# Single-residue swaps in a minibinder against a CRISPR-associated protein

The target is a CRISPR-associated protein from Bacillota, or possibly one domain of it.

Target sequence: MERCFLNHTNHPSDRWGKEQMRAASSYGVVEDLPFPAVLPGWTTEQVDALAAAYAARILDREPAAVLCQGESCYVFSLVTRLKAAGIPVLAACSERRVREREDEAGNIIRESQFCFVQFRGY

Starting binder sequence: SYSRRRRDAELAALKRVFQRIERRYGAAWSPEKGRRFSAQFAEALRNRDSDRAFDLLLEILAEA

The two are predicted to dock like this:
């Protein structure tokens, strides 16, 4: 089984910019594992059980690294389990960048977007 | 084999999660619901169907 970079977020990897894809690809083949719904009405124990189930699945895959971002209680429980098993777990760090451009009428247009900066370990 | 051992490890971990859910919530289930969950999960384990076992746990958690 080839080494993979496992994307466990709500952002499918086919929508990533080139810099993020390149950074992820340095770990292995990028594979998506969609982030689950963590319902607001669930108890701590339901959320922890969900994280335990996903940890079992992720450990079976043996990824080189896991990108994990989403609902805080689930993420904390999952990251804690994965790190205890020796799996590198990362978050994507982004910054807001503002660009100015001139349209055909000569107006200055200000646009903002979030741009990938780096992966940072938990 | 390596793949068989990995699948067995995942199934064992999922079984432990099911046992936690049953202990925590099982007393509140109707007898019929409890029998259904146990039978479905046991069948997935017998078939070594980790995808099914995982999906069942998600379903059971949503009903807890």
């Amino acid at each position: 089984m080839e080494r993979c970079f496992l994307n466990h977020t709500n952002h499918p990897s086919d929508r990533w910019g080139k810099e993020q894809m390149r950074a992820a690809s340095s770990y292995g083949v990028v594979e998506d594992l969609p982030f689950p719904a963590v319902l607001p009405g669930w108890t701590t124990e339901q959320v922890d059980a969900l994280a335990a189930a996903y940890a079992a699945r992720i450990l079976d895959r043996e990824p080189a690294a896991v990108l994990c971002q989403g609902e805080s209680c689930y993420v904390f429980s999952l990251v804690t389990r994965l790190k205890a098993a020796g799996i590198p777990v990362l978050a994507a760090c982004s910054e807001r960048r503002v660009r100015e451009r001139e349209d055909e009428a000569g107006n200055i247009i200000r646009e903002s977007q979030f741009c990938f900066v780096q992966f940072r370990g938990y | 084999s390596y793949s068989r051992r990995r699948r067995d490890a995942e199934l064992a971990a999922l079984k432990r999660v099911f046992q936690r859910i049953e202990r925590r919530y099982g007393a509140a289930w109707s007898p019929e619901k409890g029998r259904r969950f146990s039978a479905q999960f046991a069948e997935a384990l017998r078939n070594r169907d980790s995808d099914r076992a995982f999906d069942l746990l998600l379903e059971i958690l949503a009903e807890a």

All structures and binding effects described here come from computational prediction, not from laboratory measurement.

## 1. S50D

S50D is predicted to make binding much weaker than in the starting design, which remains the baseline. Binder S50, in helix 3, hydrogen-bonds to target R57 through both side chain and backbone. Aspartate might seem a natural partner for arginine, yet the mutant cannot be placed reliably on the target. Binder D51 already pairs with R57, so an adjacent negative charge may disturb that arrangement.

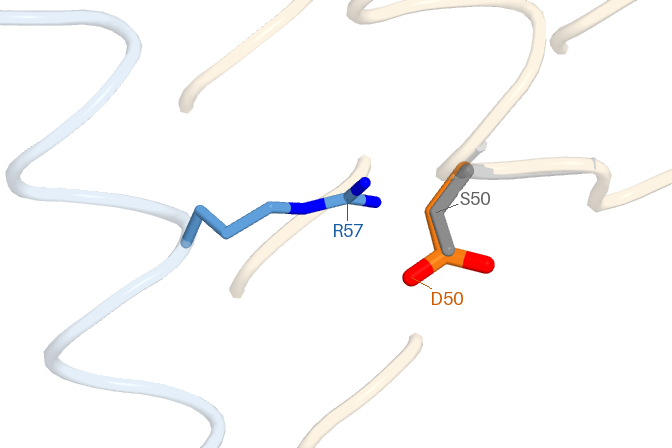
S50D and target R57, with the mutant overlaid on the earlier pose, the old side chain in gray, the new in orange and the target residue in blue. These views use one predicted model apiece and draw its polar contacts as dashes; the description keeps to bonds found in a majority of the models.

## 2. I21L

The predicted effect of I21L is favorable for binding. Before and after the swap, this helix 1 residue rests against target A49, so the contacts alone do not explain the gain. Leucine branches farther from the backbone and generally suits helices better than isoleucine, which may improve the fit. I21L enters the baseline.

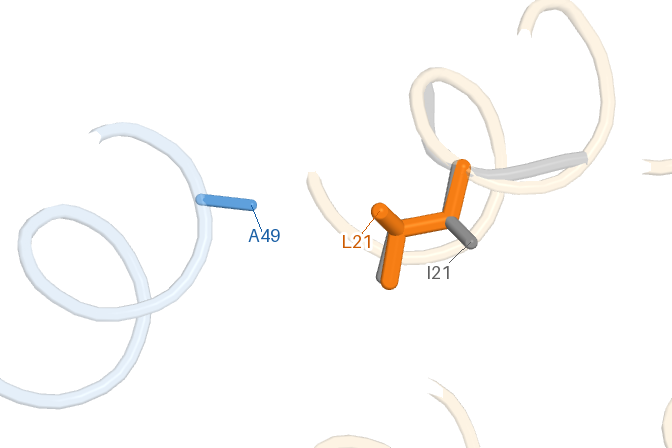
I21L beside target A49.

## 3. F54L

The F54L mutant probably binds far less strongly, according to the model. Binder F54, in helix 3, lies against target A53, Y54 and R57, and with leucine the position of the binder becomes uncertain. Leucine is still hydrophobic, but it likely lacks the reach and flat face needed to cover this patch. The baseline keeps F54.

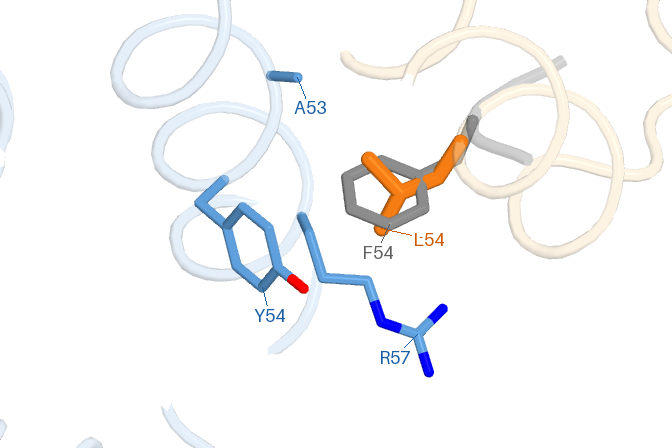
F54L with target A53, Y54 and R57.

## 4. F54Y

With F54Y, the binder is predicted to grip the target much worse, and the swap is dropped. Tyrosine retains the ring that meets target A53, Y54 and R57, but no dependable complex emerges. An aromatic ring is evidently not enough: the added hydroxyl may lack room, or may be buried without a hydrogen-bonding partner.

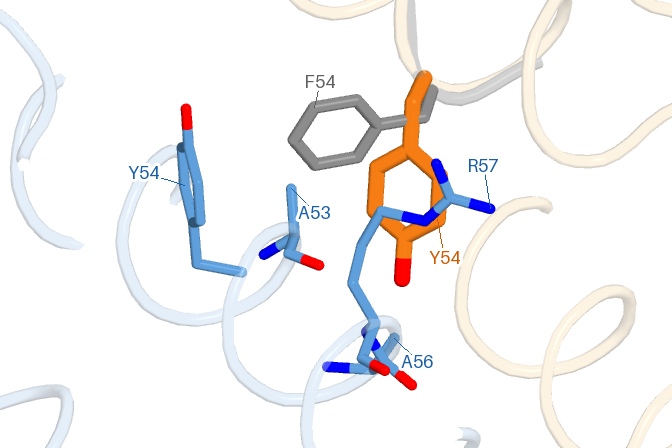
F54Y overlaid on the earlier pose, with target A53, Y54, A56 and R57.

## 5. L21M

The L21M change greatly hurts predicted binding. Binder L21 touches target A49, whereas the methionine mutant has no well-defined placement. Methionine is similar in volume but longer, unbranched and more flexible, so this small target residue may call for a more compact partner. L21 stays.

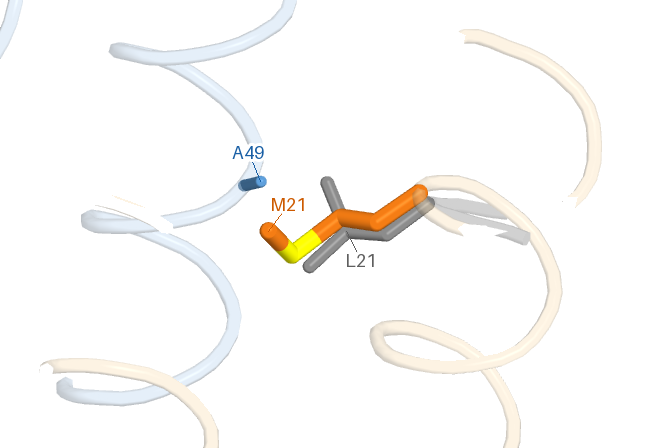
L21M next to target A49.

## 6. L58S

L58S makes modelled binding much weaker and is not retained. Binder L58, in helix 3, only grazes target L50 and Y54, yet serine leaves the docking unresolved. So light a contact hardly explains the loss. Leucine may also shield the neighboring hydrophobic interface or support the binder's own fold, roles that a small polar residue would fill poorly.

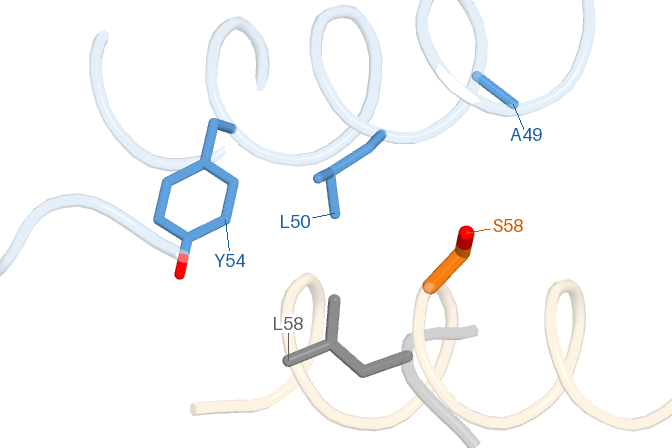
L58S with target A49, L50 and Y54.

## 7. L14V

The computed effect of L14V is strongly unfavorable for binding. Binder L14, in helix 1, sits against target A53 and A56, and the mutant yields no trustworthy binding arrangement. Valine is shorter and less suited to a helix, so it may fall short of these alanines or loosen the binder itself. The baseline keeps leucine.

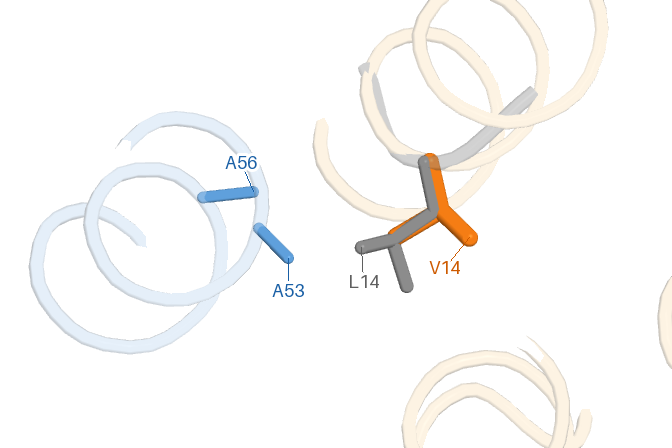
L14V overlaid on the earlier pose, with target A53 and A56.

## 8. F54E

The F54E mutant is expected to bind far less strongly and is set aside. Glutamate could in principle pair with target R57, but it gives up the ring that also covers target A53 and Y54, and the model finds no convincing complex. Taken with the leucine and tyrosine mutants, this suggests a site that needs both the shape and the nonpolar character of phenylalanine.

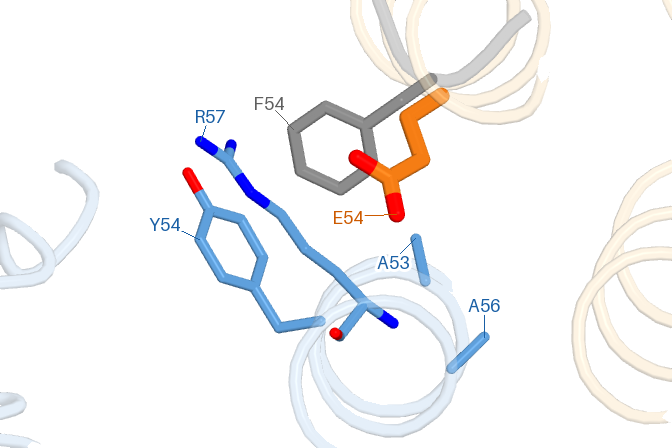
F54E with target A53, Y54, A56 and R57.

## 9. A64K

With A64K, the binder is predicted to grip the target about the same. Binder A64, in the C-terminal loop, just brushes target Q46, and the longer lysine makes fuller contact with it. Extra contact at a presumably mobile chain end seems to be worth little. The baseline retains A64.

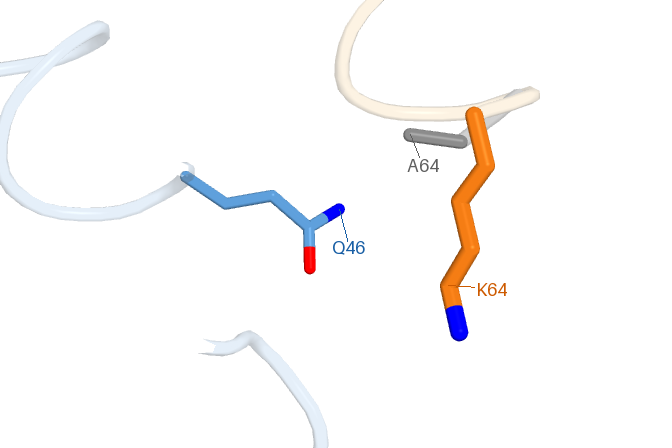
A64K beside target Q46.

## 10. L61R

The L61R change severely hurts computed binding. Binder L61, in helix 3, nestles against target Q46, A49 and L50, and its backbone hydrogen-bonds to Q46. With arginine, the binder has no reliable position, plausibly because a long, charged side chain is difficult to accommodate on this largely nonpolar patch. The baseline is unchanged.

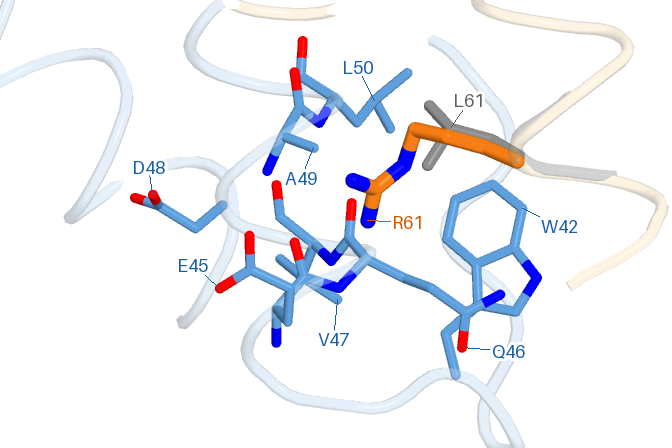
L61R overlaid on the earlier pose, with target W42, E45, Q46, V47, D48, A49 and L50.

## 11. R20A

R20A is predicted to make binding much weaker. In the baseline, binder R20 in helix 1 forms salt bridges with target E45 and D48, despite lying near the like-charged target R81. The mutant docks differently, with A20 against target P34. The salt bridges therefore appear to help set the binder's orientation and to outweigh any repulsion. R20 is kept.

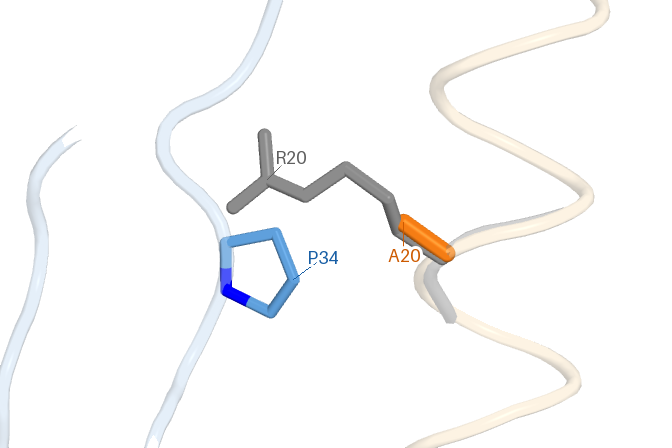
R20A and target P34, with the old binder overlaid on the new pose.

## 12. L58E

The modelled effect of L58E is strongly unfavorable for binding, so leucine remains. Glutamate replaces a slight contact with target L50 and Y54, and the complex again becomes ill-defined. Since glutamate is larger than serine and forms helices readily, the shared problem at binder position 58 is probably the loss of hydrophobic character.

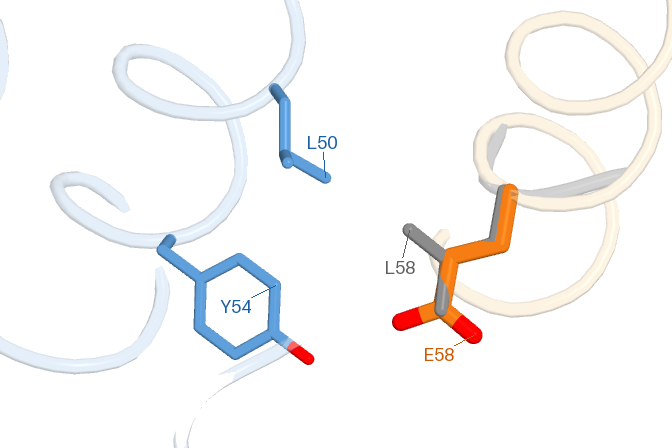
L58E overlaid on the earlier pose, with target L50 and Y54.

## 13. L21F

The L21F mutant probably binds far less strongly, judging from the prediction. Where binder L21 meets target A49, phenylalanine gives no credible docked structure. Its ring may be too bulky for the space between the helices. Isoleucine and leucine both support a complex while methionine and phenylalanine do not, which points to a need for a compact, branched side chain. L21 is retained.

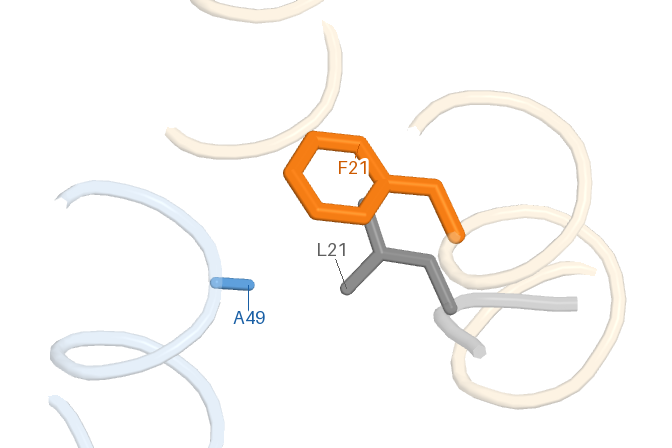
L21F next to target A49.

## 14. Y25R

With Y25R, the binder is predicted to grip the target much worse. Binder Y25, in helix 1, hydrogen-bonds to target T43 and leans on target Q46. Arginine preserves the Q46 contact but not the hydrogen bond, and a distant hydrogen bond between binder S50 and target R57 also disappears. The cost in this baseline may thus reflect a wider loosening of the interface. Y25 stays.

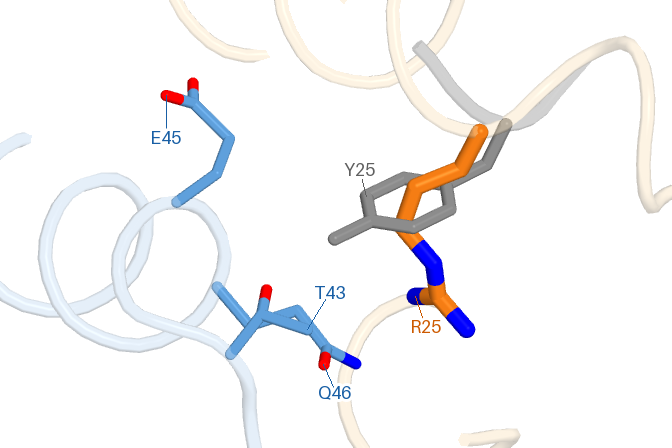
Y25R with target T43, E45 and Q46.

## 15. L61I

The L61I change helps predicted binding. Isoleucine keeps leucine's contacts with target Q46, A49 and L50, as well as the backbone hydrogen bond to Q46, and additionally reaches target W42. Moving the branch point apparently fits the same nonpolar volume more closely to this surface, without the charge that arginine brought. The baseline now carries I21L and L61I.

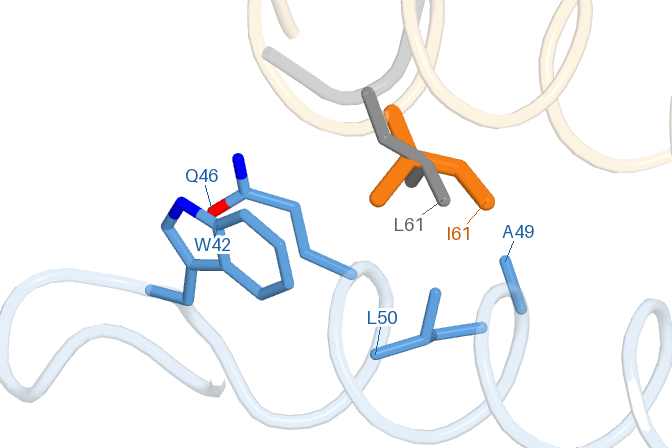
L61I with target W42, Q46, A49 and L50.

## 16. E10F

E10F makes computed binding stronger. Binder E10, in helix 1, lies along target A56, R57 and D60, forming a salt bridge with R57 but sitting close to the negative D60. Phenylalanine meets the same residues without a charge, and its broad face and the relief of repulsion may together outweigh the lost salt bridge.

Other contacts shift too. Binder L58 settles against target Y54, while binder L14 leaves target A53 and A56, and binder A64 leaves target Q46. E10F joins the baseline.

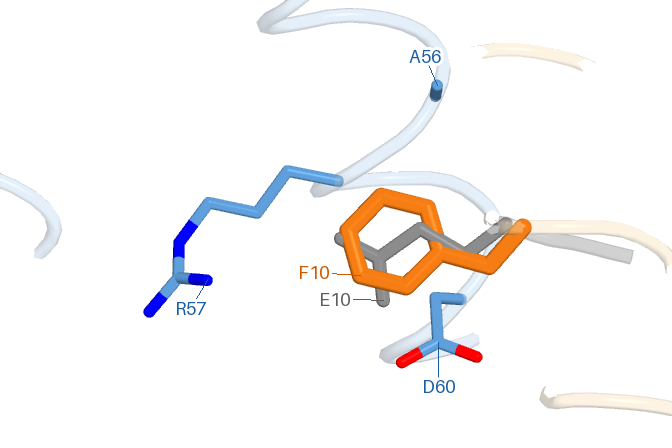
E10F with target A56, R57 and D60.

## 17. F10G

The predicted effect of F10G is strongly unfavorable for binding. Binder F10 covers target A56, R57 and D60, whereas glycine scarcely reaches D60. Binder A13 and L14 now meet target A56, and binder A64 returns to target Q46. Meanwhile, binder V17, Y25 and L58 lose contact with target A49, Q46 and Y54, respectively.

Glycine is also uncharged, so the benefit of phenylalanine probably involves its bulk as well, although glycine may additionally destabilize the helix. F10 is kept.

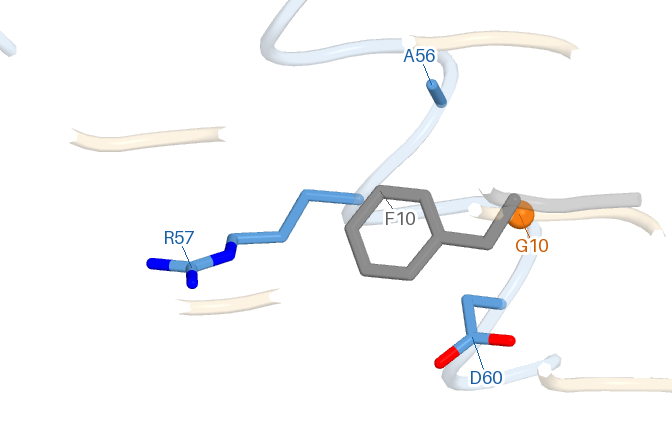
F10G with target A56, R57 and D60.

## 18. Y25R

In the present baseline, the Y25R mutant is expected to bind about as strongly. Binder Y25 here hydrogen-bonds to target T43 and touches target E45 and Q46, while arginine makes no lasting target contact. Binder A62 gains a backbone hydrogen bond to target Q46, and binder L21 loses its contact with target A49.

The same swap was very costly in mutant 14. L61I and E10F, both added since, may make the interface less dependent on Y25, but their separate roles in this cannot be distinguished. The baseline is unchanged.

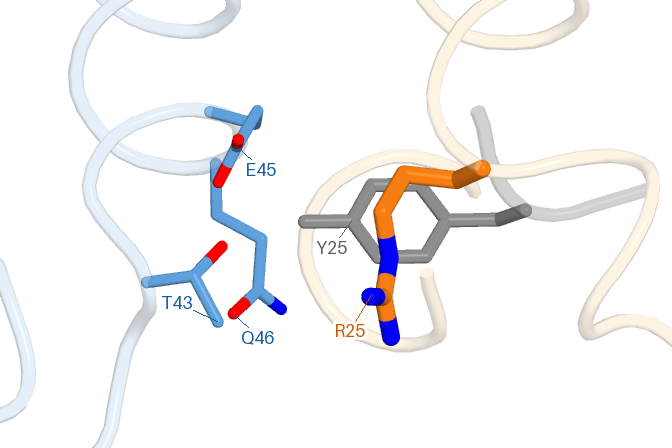
Y25R with target T43, E45 and Q46.

## 19. Y25G

With Y25G, the binder's predicted grip on the target is about the same. Glycine gives up the contacts with target T43, E45 and Q46, while neighboring binder R24 gains a salt bridge to target E45 that may partly compensate. Tolerance of both arginine and glycine suggests that the tyrosine is dispensable in this baseline. Neither improves on it, so Y25 remains.

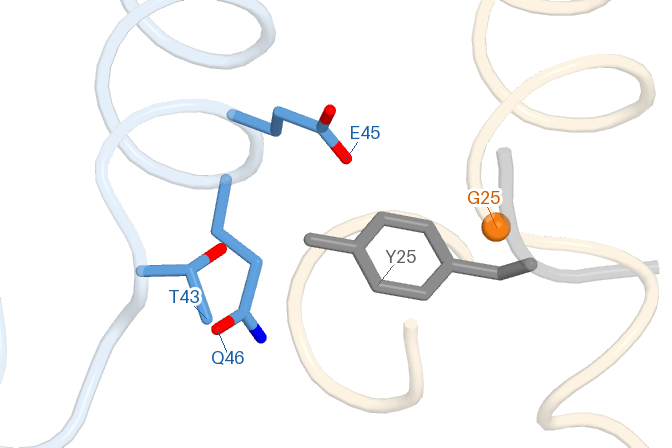
Y25G with target T43, E45 and Q46.

## Overall best design

The best design is mutant 16, which combines I21L, L61I and E10F. It is predicted to bind much more strongly than the starting design, and its interface is modelled with confidence.

Final binder sequence: SYSRRRRDAFLAALKRVFQRLERRYGAAWSPEKGRRFSAQFAEALRNRDSDRAFDLLLEIIAEA

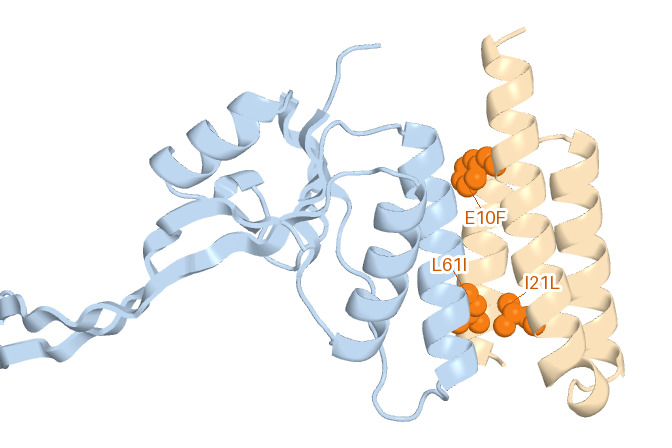
The final complex, with the target in pale blue, the binder in pale orange and the side chains that differ from the start as orange spheres.

## What this target wants from a binder

The predictions favor closely fitted nonpolar side chains from binder helices 1 and 3 along the target's alanine-rich helix. Binder position 54 needs phenylalanine against target A53, Y54 and R57, and position 10 does best with phenylalanine over target A56, R57 and D60. Compact, branched residues suit the region around target A49: leucine at binder position 21, and isoleucine at 61, where it also reaches target W42 and L50. Leucine is preferred at binder positions 58 and 14, although L14 was tested only before it lost its target contacts.

Polar contacts flank this core. The predictions favor arginine at binder position 20, facing target D48, and serine over aspartate at position 50. Binder R6 and D51 pair with target E62 and R57, respectively, and binder V17 touches target A49 and A52, but these positions are untested. Binder position 64 accepts lysine, while position 25 is tolerant only in the later baseline.

The swaps to avoid, by these predictions, are those that put polar or charged side chains at binder positions 54, 58 or 61, longer or bulkier ones at 21, or smaller ones at 10, 14 or 20. Even conservative swaps can matter greatly here, and a nearby opposite charge on the target is not sufficient reason to add a charge to the binder.